User: Which surface of glutamate-rich protein GrpB does this 63-residue minibinder cover?

Target: MSPSLEEMSLEELWQLFPIFLREHDAAWKDWYEAERLRLLSFMPEHQIVRLSHIGSTSVETIWAKPIVDILLEIPIETDMAAMRESLLQNGYLLMSESKGRMSFNKGYTPSGFAERVFHLHLRYEGDHDELYFRDYLQEHHAVAKDYEKLKLSLWKQYEHNRDAYTEAKTDFIKKYTEEAKRLYGGRYEREDV

Starting binder: EEKYEILDSILKAIKSVDNPKAKAKLFKLYSIFDDFFDDSEDEEINEEFFSDIIKSFLESILT

Expert: The binder's second helix runs across GrpB's Trp14, Phe20, Ile67 and Phe113, with acidic side chains near the target's Lys65, Arg162 and Lys169. A short binder strand pairs with target Glu97, and the third helix covers target Met95 and the loop from Tyr108 to Phe113. All structures and binding effects here are computed, and only experiments could confirm them.

User: What does the first round give, with glutamate in place of the binder's Ala24?

Expert: Ala24, on the second helix, grazes target Leu5 and Phe20. Predicted affinity increases, and this becomes the working design. Glu24 only brushes target Ile19, so the contacts leave the gain unexplained.

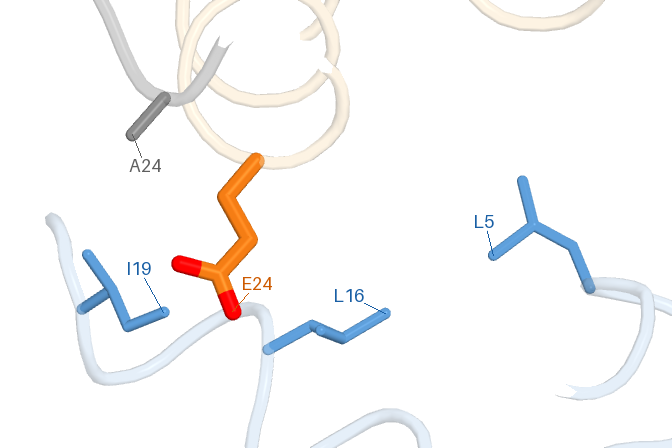
Glutamate in place of Ala24 near target Leu5, Leu16 and Ile19, with the old side chain gray, the new orange and the target blue. The close-ups each come from a single predicted structure, whose polar contacts are dashed; the discussion ignores those that don't recur across predictions.

User: And arginine in place of Lys28?

Expert: Lys28 rests against target Phe20. The variant is predicted to bind more weakly, so lysine stays. Arginine reaches target Phe113 too, but binder Asp38 and Asn46 lose hydrogen bonds, suggesting a cost elsewhere in the interface.

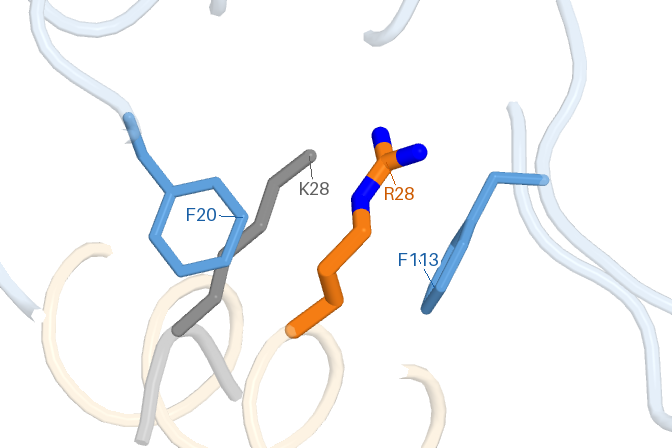
Arginine in place of Lys28, with target Phe20 and Phe113.

User: What about lysine in place of Leu29, with threonine in place of Ile53?

Expert: Leu29 skims target Phe113, while Ile53, on the third helix, meets target Tyr108, Thr109 and Pro110. The pair is predicted to be severely damaging and is dropped. No reliable bound arrangement emerges; polar groups may disrupt this hydrophobic patch.

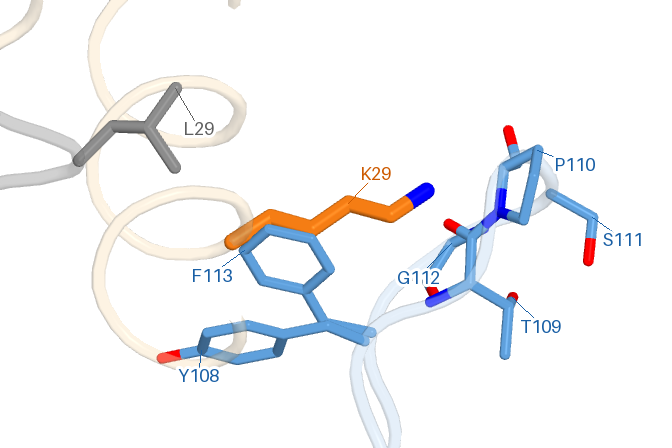
Lysine in place of Leu29, overlaid on the earlier pose beside target residues Tyr108 to Phe113.

User: Lysine in place of Glu44?

Expert: Glu44 pairs its backbone with that of target Glu97. Predicted affinity decreases, so glutamate remains. The pairing survives, and the cause may be indirect: binder Asp38 loses its hydrogen bond to target Thr166, and binder Ile53 leaves target Tyr108.

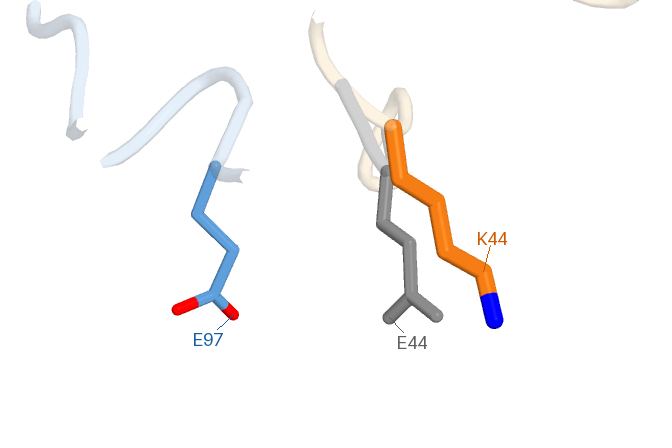
Lysine in place of Glu44, with target Glu97.

User: How about glycine in place of Asp35 and leucine in place of Phe57?

Expert: Asp35 lightly contacts target Lys65 and Lys169; Phe57 lies against target Phe113. Together the mutations are predicted to diminish binding greatly, and neither is kept. The binder's placement becomes uncertain. Glycine could loosen the helix, or leucine could sacrifice aromatic packing.

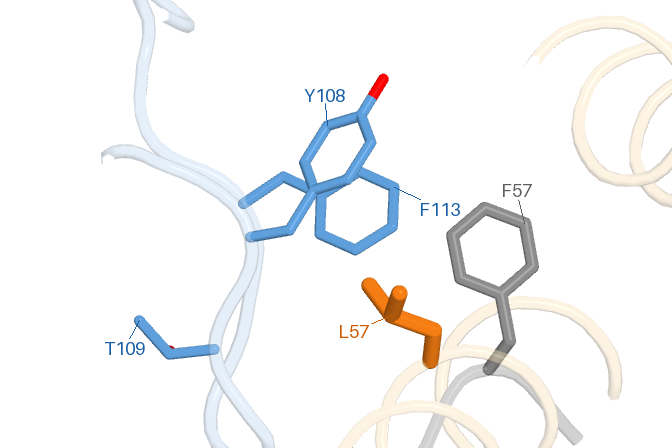
Leucine in place of Phe57, overlaid on the earlier pose with target Tyr108, Thr109 and Phe113.

User: Tryptophan in place of Leu7?

Expert: Leu7, in the first helix, has no consistent target contact. The variant is far inferior by the score and is discarded. It docks in no dependable way, perhaps because the bulky ring disturbs the binder's own fold.

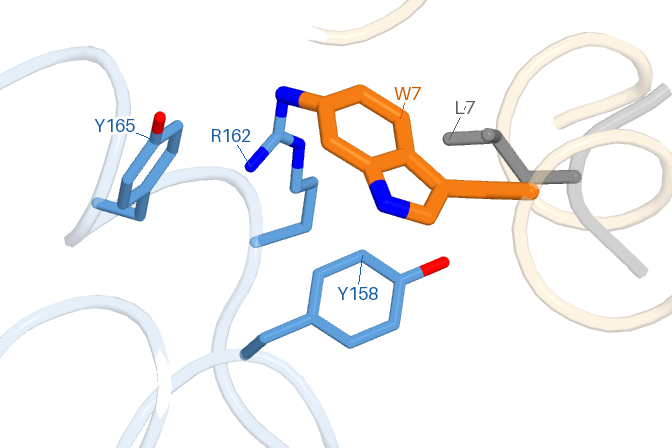
Tryptophan in place of Leu7, with target Tyr158, Arg162 and Tyr165.

User: What if lysine in place of Glu44 comes with alanine in place of Ser56?

Expert: Glu44 pairs with target Glu97, and Ser56 hydrogen-bonds to the backbone of target Pro110. Predicted affinity decreases sharply, so the working design stands. The strand pairing holds and alanine still touches the proline, but without the hydrogen bond. Since Lys44 alone costs less, the serine hydroxyl probably matters.

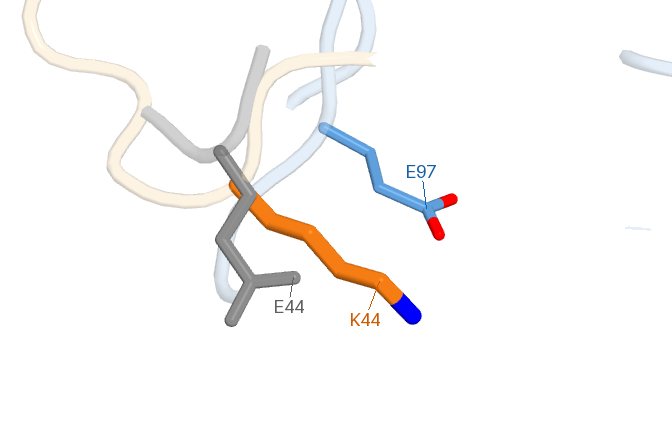
Lysine in place of Glu44, beside target Glu97.

User: And alanine in place of Leu29, alone?

Expert: Leu29 makes only glancing contact with target Phe113. The variant is predicted to bind much more weakly, and leucine stays. No trustworthy complex results, hinting that leucine's bulk supports the surrounding hydrophobic packing.

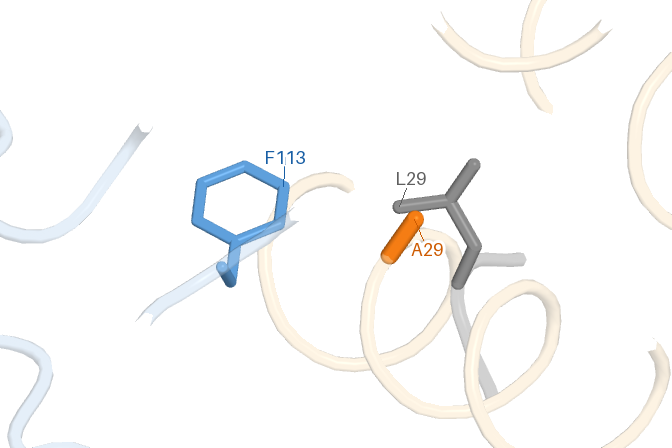
Alanine in place of Leu29, with target Phe113.

User: Leucine in place of Lys28, plus asparagine in place of Asp34?

Expert: Lys28 sits on target Phe20, while Asp34 has no stable partner in the working design. The pair is predicted to boost binding, and both carry forward. Leu28 nestles against target Phe20 and Phe113, and Asn34 hydrogen-bonds to target Arg162. Leucine plausibly suits those rings better than charged lysine or arginine, though this round cannot apportion the credit.

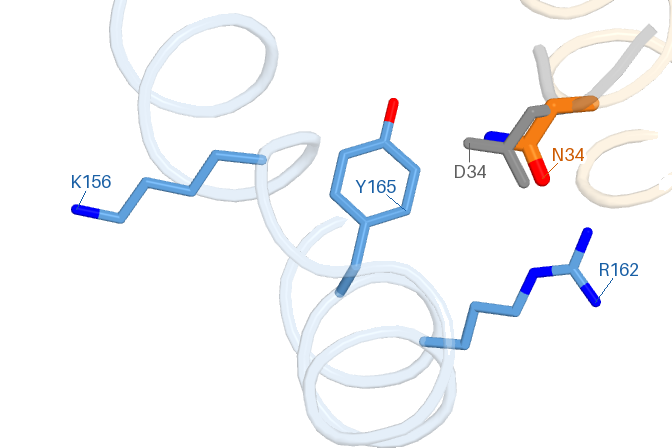
Asparagine in place of Asp34, with target Lys156, Arg162 and Tyr165.

User: What of lysine in place of Asp18 and isoleucine in place of Pro20?

Expert: Asp18, in a loop, lies near the similarly charged target Glu6; Pro20 grazes target Leu5. Predicted affinity is essentially unchanged, and neither is adopted. Ile20 settles against that leucine and Lys18 scarcely reaches the glutamate, so this edge may contribute little.

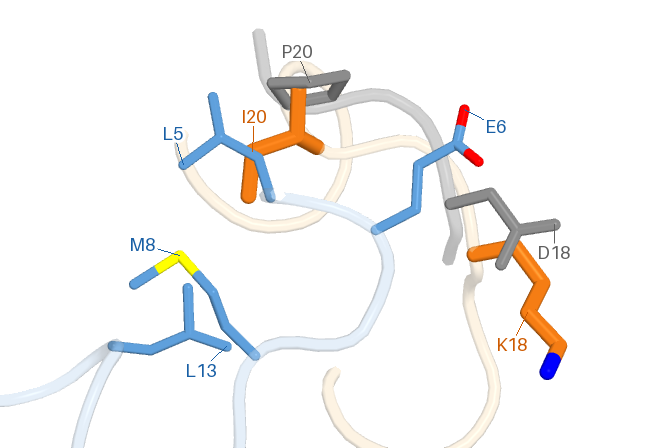
Isoleucine in place of Pro20 and lysine in place of Asp18, near target Leu5 and Glu6.

User: Aspartate in place of Ile32?

Expert: Ile32 presses against target Ile67 and Phe113. The mutation is predicted to be damaging and is left out. Aspartate hydrogen-bonds to target Tyr108 and His119, but binder positions 28 and 32 both lose target Phe113. The new bonds probably cannot repay burying a charge.

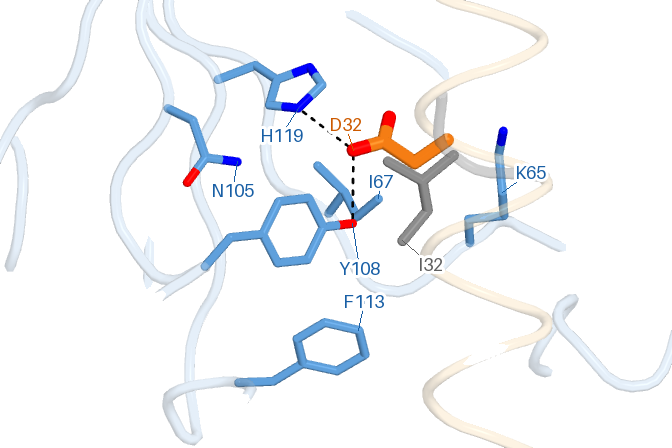
Aspartate in place of Ile32, with target Ile67, Tyr108, Phe113 and His119.

User: Asparagine in place of Tyr30, with glutamine in place of Phe50?

Expert: Tyr30 leans on target Trp14, and Phe50 on target Met95. This variant is predicted to bind far more weakly, so both rings stay. Its position on the target is unresolved; lost hydrophobic surface at either site could be responsible.

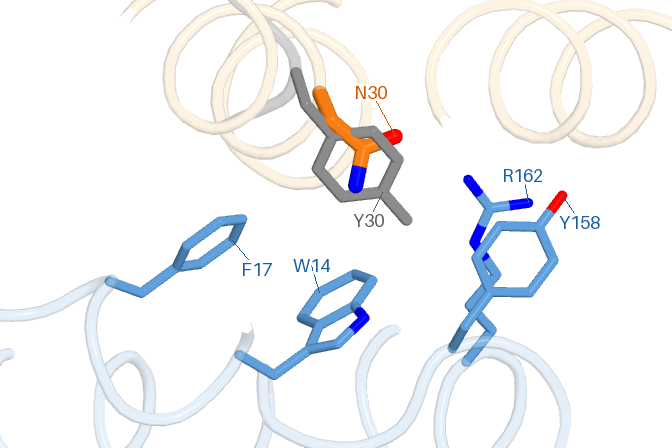
Asparagine in place of Tyr30, overlaid on the earlier pose near target Trp14 and Phe17.

User: Tyrosine in place of Phe49?

Expert: Phe49, on the third helix, fits among target Leu93, Met95, Asn105 and Tyr108. Predicted affinity decreases steeply, and phenylalanine is retained. Tyrosine hydrogen-bonds to target Asn105 but loses target Tyr108, and binder Asn34 loses its bond to target Arg162. Accommodating the hydroxyl may shift the binder.

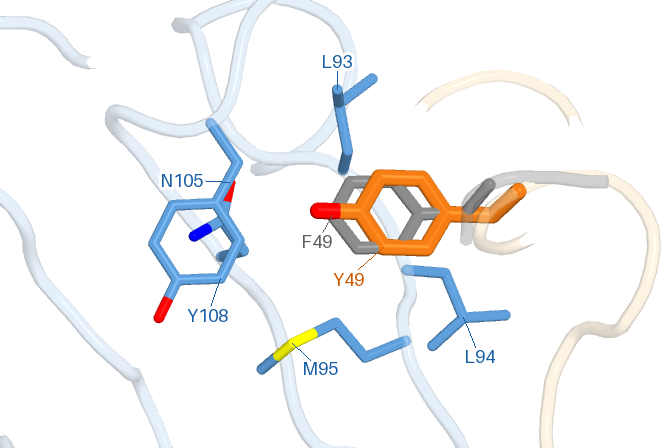
Tyrosine in place of Phe49, with target Leu93, Met95, Asn105 and Tyr108.

User: What about tryptophan in place of Leu7 alongside threonine in place of Phe57?

Expert: Leu7 lacks a regular target partner, whereas Phe57 covers target Gly112 and Phe113. The combination is far inferior by the score and is set aside. No convincing docking appears. Trp7 has that effect alone in an earlier round, so threonine's share is unclear.

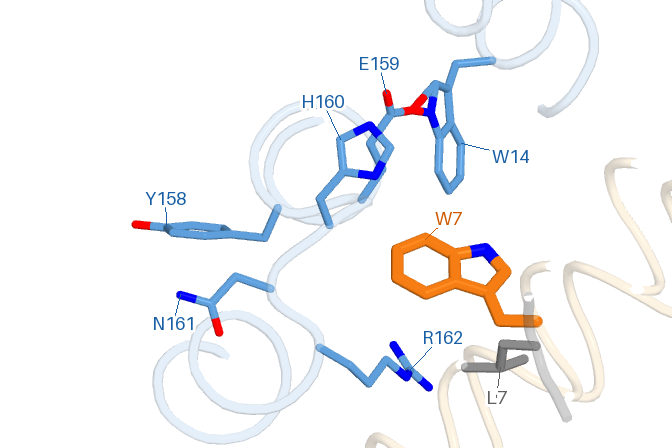
Tryptophan in place of Leu7, with target Trp14, Tyr158 and Arg162.

User: Valine in place of Glu47?

Expert: Glu47, on the third helix, makes no lasting target contact. Valine is predicted to be tolerated, without benefit, and is not kept. It also stays clear of the target, which likely explains the tie.

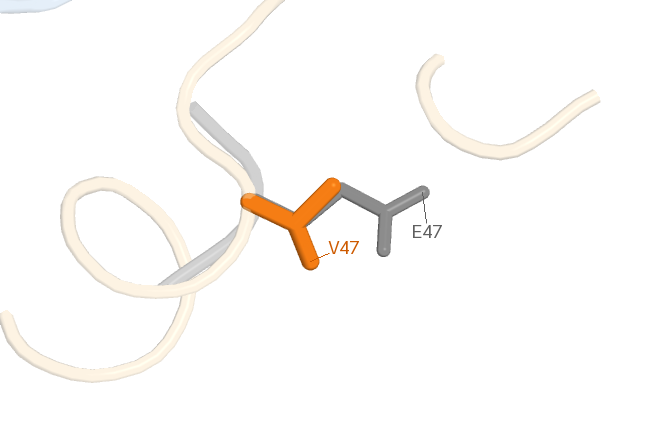
Valine in place of Glu47, with no target residue close enough to draw.

User: Leucine in place of Ser60?

Expert: Ser60 touches target Ser111. Predicted binding holds about level, so serine remains. Leucine meets the same residue, apparently gaining little from its size.

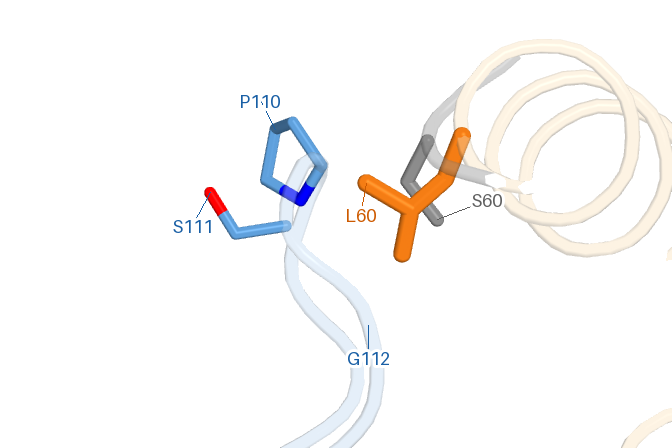
Leucine in place of Ser60, with target Pro110, Ser111 and Gly112.

User: And tyrosine in place of Ser40?

Expert: Ser40, in the loop after the second helix, just brushes target Ser96. The mutation is predicted to be advantageous and joins the working design. Tyrosine lies against target His121 and hydrogen-bonds to it, while binder Glu43 gains a hydrogen bond to target Ser103. The longer side chain seems to bridge a gap that serine cannot.

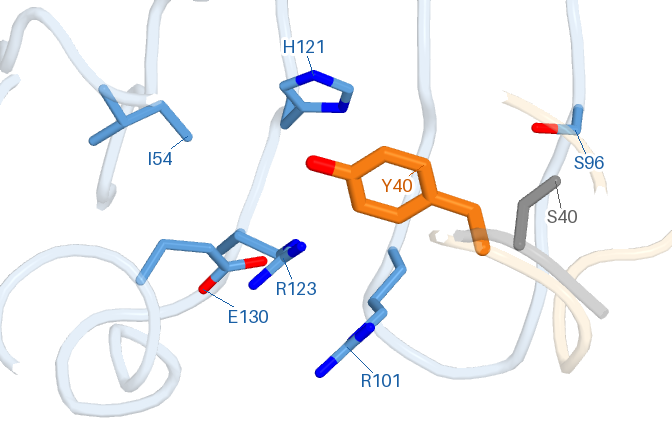
Tyrosine in place of Ser40, with target Ser96, Arg101 and His121.

User: Which design is best overall?

Expert: The one carrying Glu24, Leu28, Asn34 and Tyr40. It is predicted to bind much more tightly than the starting binder, with a confidently modelled interface.

Final binder: EEKYEILDSILKAIKSVDNPKAKEKLFLLYSIFNDFFDDYEDEEINEEFFSDIIKSFLESILT

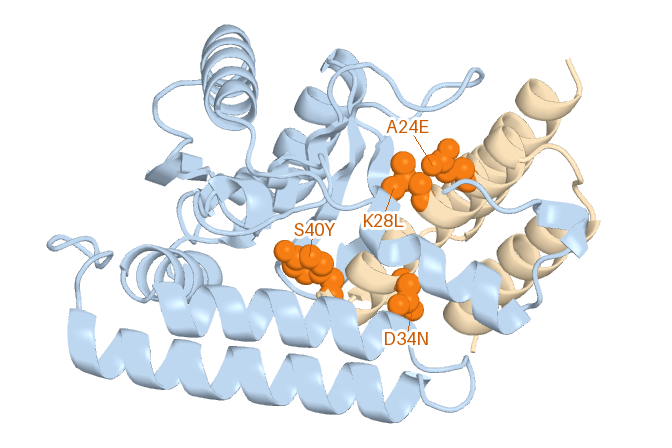
The final complex, with the target pale blue, the binder pale orange and the changed side chains as orange spheres.

User: So what does this target want from a binder?

Expert: The predictions favor a hydrophobic center: binder Leu28, Leu29, Ile32 and Phe57 around target Phe113, binder Phe27 and Tyr30 on target Phe20 and Trp14 respectively, and binder Phe36, Phe49 and Phe50 around target Met95.

Around it, they favor hydrogen bonds from binder Tyr40 to target His121 and from binder Ser56 to the target's loop backbone, along with strand pairing at target Glu97. Acidic binder residues 35 and 39 meet target Lys65 and Lys169. Binder Glu24 is favored for unclear reasons, and Leu28 and Asn34 are supported only as a pair.

On the binder, the predictions argue against shrinking Leu29, burying aspartate at 32, adding a hydroxyl to Phe49, or placing tryptophan at 7, arginine at 28 or lysine at 44. New hydrogen bonds appear useful only when the hydrophobic packing largely survives.